# Mutating a minibinder against an SCP2 domain-containing protein

Our target is an SCP2 domain-containing protein from Halobacteria.

Here is the target sequence: MTDGEPVRRIEASIDKSDEELEDELPSLLDDIEGQTEELAREHPAVFGRMVNRMEGMDVAAFVSANPDTADQFQTLLWTGMNVLVERTPEVKEEIDDDITVNFTANDCPMKGHLEVDEETETVAGGAGHVDDPTLEISGPADVLVGLVTGNVDPIQGFMQQRYEMDGPVQKGTRLAPIMNTLSSNVPS

And here is our starting minibinder: SSEERRRRERRRMVLGMFAFALYYEAVKGKSEDDLLDLLEDFKEDYPEFADDAREVADEFIERFPGYIGRKHDDELHARFGEEFEEFYRAV

Computed backbone of the complex, before any changes:
């Protein structure tokens, strides 16, 4: 197999209709399993298009339909973010506090977290909740994914009541520049 | 210059975040005194914007007295968000 085969598989799949891709999605995600970090690092534009394509589908539906698909999607999402952080060294200048966020979808079983660590100057996310979060964010799965990918503006989203946030607002205001710097560096 | 552009963009983002923090606290039912406490906390974190932040807080309080110090249901929150959007864009 050539080095480009996972990329070609992804490009062929994401051009399909929502119905066709929903049917193919478990097979596609199985085919790229174990390669997500390599794809994110070596083919960031294609990886980003795949994540954005899935974000535009009915996220709650495919997460609810298949637990393996849900786990694989979360791996894509958080691997993409963690690689973006690694490639955006200027984000370290924005980190001046410890911030921990738990995400809870209200329309499917999806849970995630994000951690900002001042001492190590790192930002990382993952599936599931952590203990004692600083902020708790809840809403529809597609909105929560969009907050992570940068496709949902957190201020507009809050004003439009697309999601709920609880916790000290000062932590949210310190998080916003970090997320803005990351989203400004997403390859296309 | 590109340095001046970056400084203006940073100023806008930081003051925009502060304006949003005032809005968030008001939606959560906080009083004017709570908003002024938030201003003092912000000035400690961003002393270079202390005068600008005071102006934002004063304008917010003057503009939205009907939304401060009261409980917000979904309808009030939505109306406030529509009115706040114009304020936010002007910051």

Every structure and binding effect we discuss is inferred by computation rather than observed.

## F20L, D41F and D74V

We begin with mutations on three binder helices. F20, on helix 1, rests against target I155 and F158. D41, on helix 2, grazes target Q170, and the backbone of D74, on helix 4, hydrogen-bonds to target Q161.

Relative to the parent sequence, these mutations make a far poorer predicted binder. No reliable bound structure emerges. Losing the aromatic ring is a plausible cause, but we cannot separate the three changes.

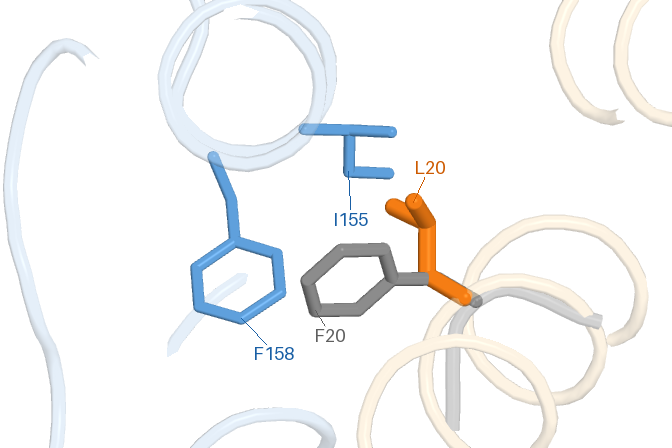
F20L overlaid on the parent pose, with the old side chain gray, the new one orange, and target I155 and F158 blue. Throughout, dashed lines are the polar contacts of just the one model drawn; the description keeps to bonds found in a majority of the models.

## M13I, D45Y and G81V

Binder M13, on helix 1, touches target P177. D45, on helix 2, forms a salt bridge with target R174, and G81, on helix 4, just reaches target M159.

Introducing these mutations sharply lowers predicted affinity. Each new side chain meets the same partner, but the salt bridge goes and the binder shifts, losing hydrogen bonds to target M165 and Q161. Added bulk may be pushing it out of position.

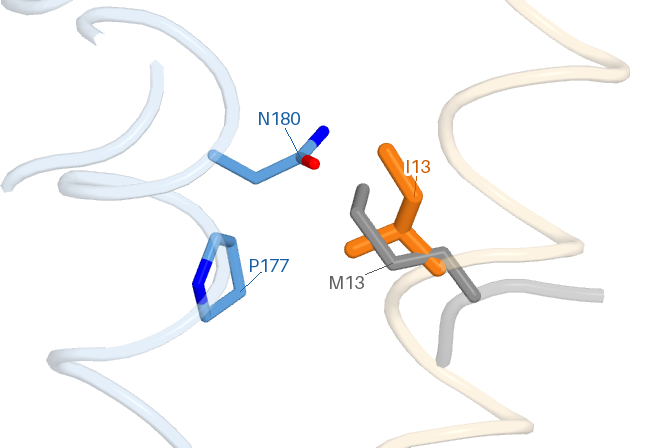
M13I beside target P177 and N180.

## A21M

Now take a single mutation. A21, on binder helix 1, sits against target V169.

The A21M mutant is one to drop: it is predicted to bind worse. Methionine keeps V169 and also reaches target Q170 and T173, so extra contact does not ensure improvement. Perhaps the helix seats better over a small side chain.

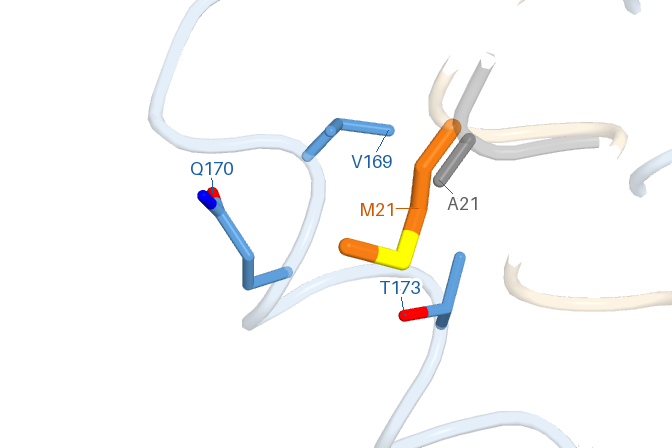
A21M with target V169, Q170 and T173.

## F20M

Back to binder F20, whose ring lies against target I155 and F158, this time mutated alone.

Carrying F20M, the binder is severely impaired in predicted binding compared with the parent sequence. It has no dependable placement on the target. Methionine is hydrophobic too, so this patch probably needs the broad, rigid face of a ring.

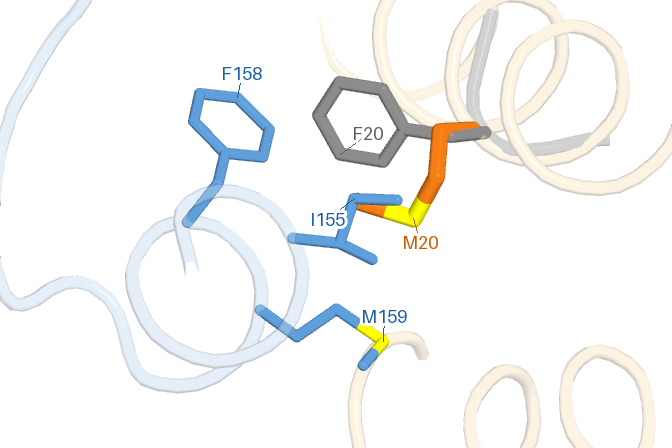
F20M overlaid on the parent pose, with target I155, F158 and M159.

## D74S, A78L and G81D

These all lie on binder helix 4. D74 bonds through its backbone to target Q161, A78 brushes the same residue, and G81 skims target M159.

With these mutations, the binder is expected to grip far worse. We have no trustworthy complex to inspect, though placing a charged aspartate beside the target's nonpolar M159 could be costly.

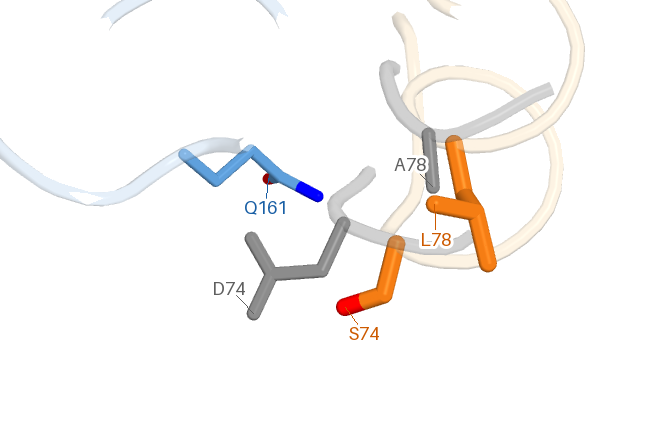
D74S and A78L overlaid on the parent pose near target Q161.

## F20L, K28H and A78S

Binder F20 covers target I155 and F158, and A78 lies at the edge of target Q161. K28, on helix 1, hydrogen-bonds to the target's M165 backbone and pairs with its D166.

Relative to the parent sequence, this mutant is a much poorer binder in the prediction, with no settled pose. Histidine is shorter than lysine and mostly neutral, but notice the recurring suspect: the F20 ring is gone again.

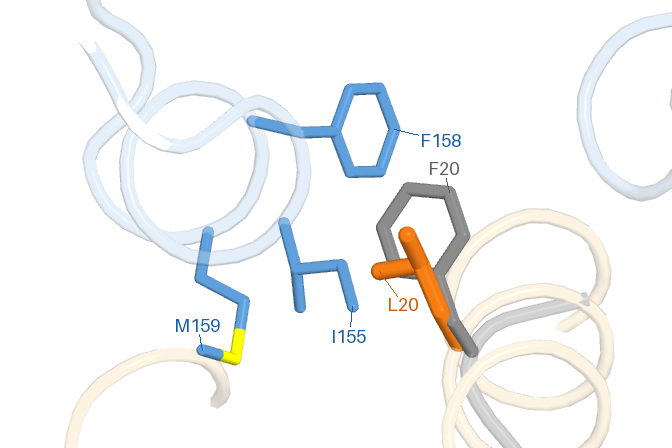
F20L with target I155, F158 and M159.

## M17A, K28V and A78T

Binder M17, on helix 1, spans target I155, T173 and A176. K28 holds target M165 and D166, while A78 hardly meets target Q161.

Introducing this set lowers modelled affinity. T78 gains a hydrogen bond to Q161, but A17 retains only T173, and V28 has no lasting contact. Those losses probably outweigh the gain, and our parent sequence remains the starting design.

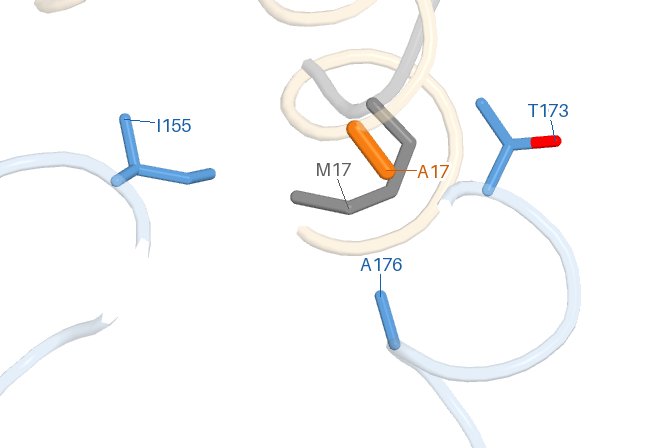
M17A with target I155, T173 and A176.

## G81A

Here we add just a methyl group to binder helix 4, where G81 scarcely contacts target M159.

The G81A mutant is a keeper, predicted to bind better, and becomes our parent sequence. Alanine nestles against M159. Elsewhere, binder D41 gains a hydrogen bond to target Q170, and binder H77 loses one to target Q161. The methyl likely fills a small gap, and alanine may also steady the helix.

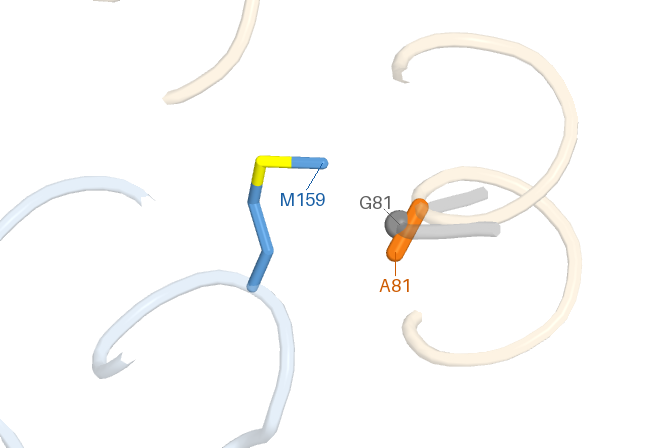
G81A beside target M159.

## R54E, D74R and H77R

R54, on binder helix 3, has no regular partner on the target. On helix 4, D74 makes its backbone bond to target Q161, and H77 leans on target F158 and Q161.

Carrying these mutations, the binder is improved in predicted binding, so all three join the parent sequence. R77 gives up F158, keeps Q161 and forms a salt bridge with target E164. R74 preserves the backbone bond, E54 stays uninvolved, and binder D41 loses its hydrogen bond. The new charge pair is an attractive explanation, but no mutant isolates it.

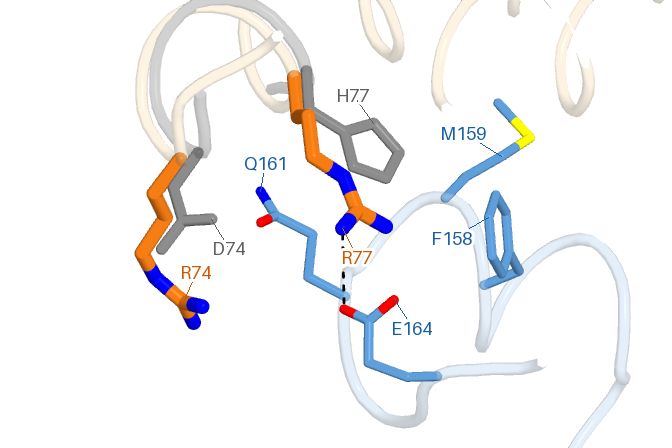
H77R and D74R with target F158, M159, Q161 and E164.

## A21G, E25D and V27I

On binder helix 1, A21 and E25 both press on target V169, while V27 meets target F158.

With these mutations, the binder's predicted grip is far worse. The shorter G21 and D25 hardly reach V169, I27 loses steady contact, and binder R74 loses its bond to target Q161. Trimming both neighbors of V169 probably loosens the packing, and glycine and aspartate also tend to weaken helices.

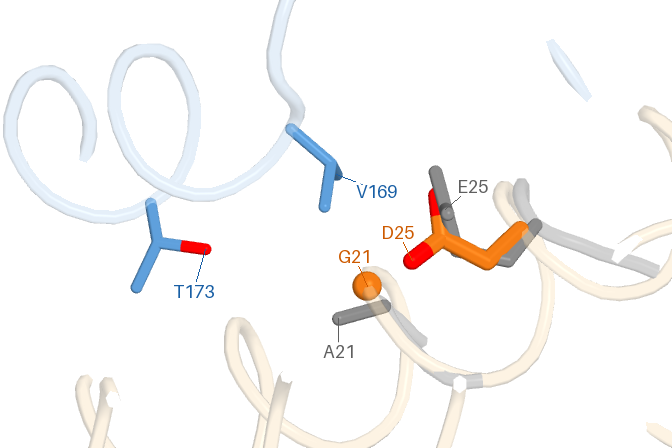
A21G and E25D with target V169 and T173.

## Y24R, L38Y and E85K

Binder Y24, on helix 1, sits among target F158, M165 and V169 and hydrogen-bonds to the M165 backbone. L38, on helix 2, touches target Q170. E85, on helix 4, lies against target M159 and bonds to target Q156.

Relative to the parent sequence, these mutations make a far weaker predicted binder. It adopts a different pose, with R24 meeting target D153, I155 and N180, while Y38 and K85 make only glancing contact. Arginine may be ill suited to the largely nonpolar site that held the ring.

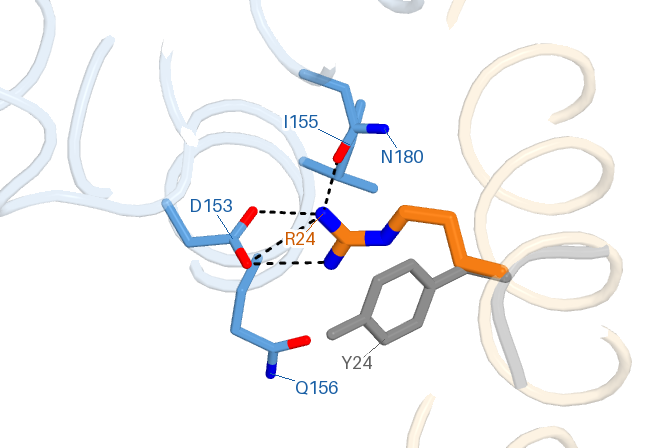
Y24R with target D153, I155, Q156 and N180, the parent binder overlaid on the new pose.

## V27W, R77Y and F84Y

Binder V27 touches target F158, and R77 engages target Q161 and E164. F84, on helix 4, rests on target M159.

Introducing these mutations greatly lowers expected affinity, and no convincing complex forms. Tryptophan may crowd its site, Y77 cannot make a salt bridge, and Y84 brings a hydroxyl to a nonpolar contact. Any of these could matter.

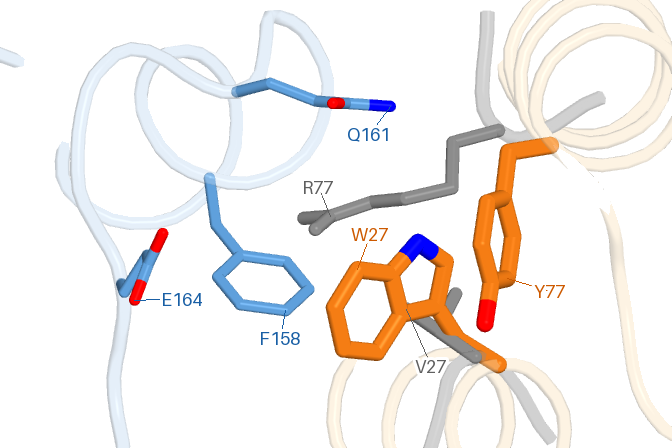
R77Y and V27W with target F158, Q161 and E164.

## Y24H

Now we change only binder Y24, the ring that contacts target F158, M165 and V169.

The Y24H mutant shows no real gain or loss in predicted binding, so the parent sequence stays. Histidine keeps those contacts and the hydrogen bond to the M165 backbone. Binder L38 picks up target V169, while binder E85 loses its bond to target Q156. Apparently either hydrogen-bonding ring can do this job.

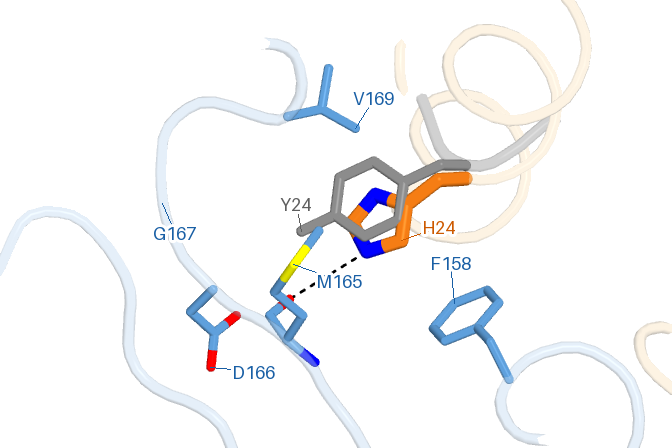
Y24H with target F158, M165, D166 and V169.

## M13Q, M17Q and Y24H

Let's combine that mutation with two more on binder helix 1. In the current parent sequence, M13 has no persistent contact, M17 touches only target T173, and Y24 occupies its site at target M165.

Carrying all three, the binder is improved in computed binding and becomes the parent sequence. Q13 grazes target P177, Q17 keeps T173, and H24 behaves as before. Since Y24H alone is neutral, the glutamines likely contribute, perhaps by suiting a partly exposed edge. The contacts themselves don't explain the gain.

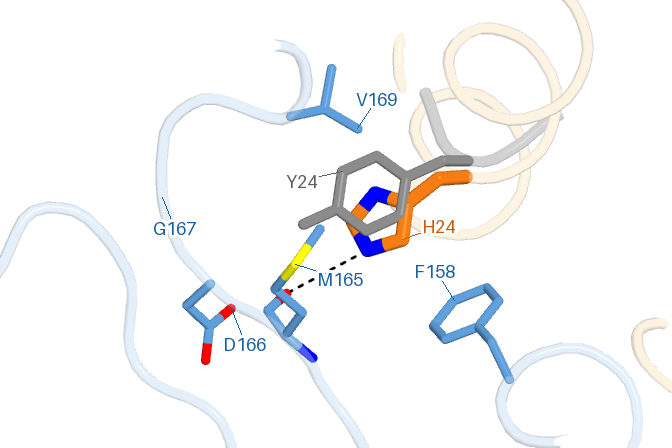
Y24H in the triple mutant, with target F158, M165, D166 and V169.

## Q17N, Y23F and H24N

Staying on binder helix 1, Q17 touches target T173, Y23 covers target F158 and M159, and H24 bonds to the target's M165 backbone.

With these mutations, the binder is predicted to grip far worse, and its placement becomes uncertain. Asparagine may be unable to replace the ring's packing at position 24, though shortening Q17 or removing the Y23 hydroxyl could also hurt.

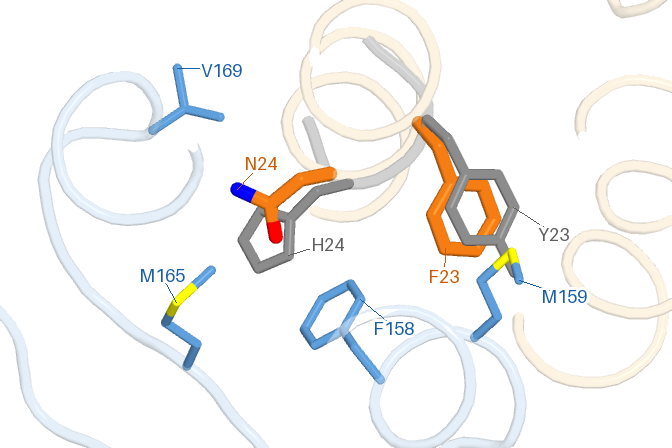
H24N and Y23F with target F158, M159, M165 and V169.

## L38Q, D45H and R74F

On binder helix 2, L38 contacts target V169 and Q170, and D45 pairs with target R174. Binder R74 supplies the backbone bond to target Q161.

Relative to the parent sequence, this mutant is a roughly equivalent predicted binder, and we don't carry it forward. Q38 hydrogen-bonds to Q170, H45 bonds to target D96, and binder D41 takes over the salt bridge with R174. F74 keeps the backbone bond. The new interactions seem to balance the lost ones.

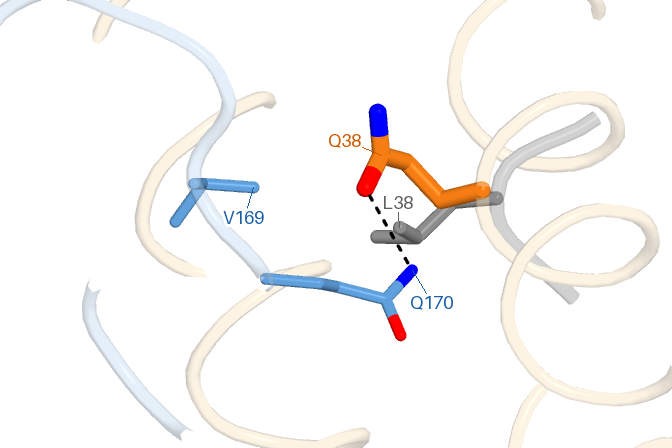
L38Q with target V169 and Q170.

## Q17E, E25S and F84K

Binder Q17 lies against target T173, E25 against target V169, and F84 against target M159.

Introducing these mutations steeply lowers predicted affinity, leaving no credible bound arrangement. Serine may be too short to reach V169, and the other two mutations put charges where neutral side chains were packed. We cannot assign the loss to any one.

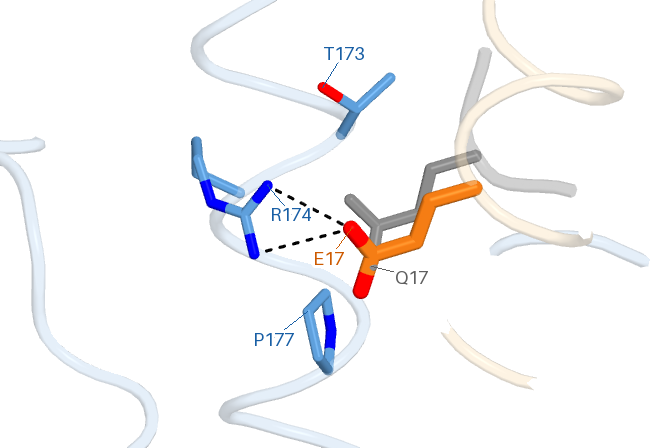
Q17E with target T173, R174 and P177.

## What this target wants from a binder

Our best design carries M13Q, M17Q, Y24H, R54E, D74R, H77R and G81A, and is predicted to bind far better than the start, with a confidently modelled interface.

Here is its sequence: SSEERRRRERRRQVLGQFAFALYHEAVKGKSEDDLLDLLEDFKEDYPEFADDAEEVADEFIERFPGYIGRKHDRELRARFAEEFEEFYRAV

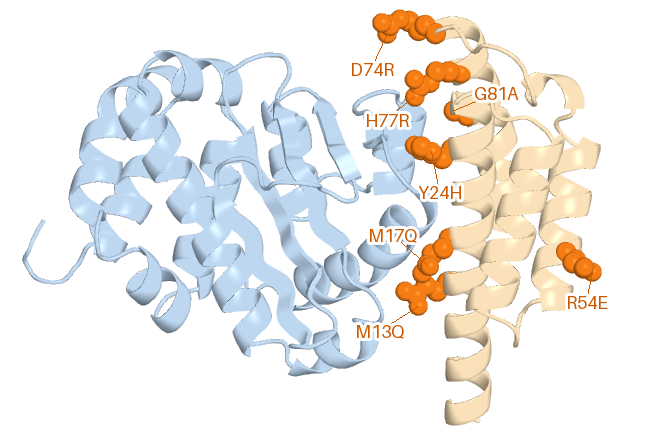
The final complex, with the target pale blue, the binder pale orange, and side chains that differ from the start as orange spheres.

So what do the predictions favor? First, they favor covering the target's nonpolar I155, F158, M159 and V169. On binder helix 1, that means phenylalanine at 20, supported by Y23 and V27, and a hydrogen-bonding ring, tyrosine or histidine, at 24. Alanine at 21 and the long side chain of E25 meet V169. On helix 4, alanine at 81 joins F84 and E85 around M159, while Y88 covers I155.

Second, they favor complementary charges around that patch: binder K28 with target E164 and D166, binder R77 with target E164, and a helix 2 aspartate with target R174. Glutamines suit binder positions 13 and 17, and position 74, which bonds through its backbone, accepts quite different side chains.

The clearest things to avoid are removing the ring at 20 and putting a long side chain at 21. With less certainty, because those mutations come in groups, the predictions also disfavor losing the ring at 24, trimming the side chains around target V169, and placing charge at binder positions 81 or 84.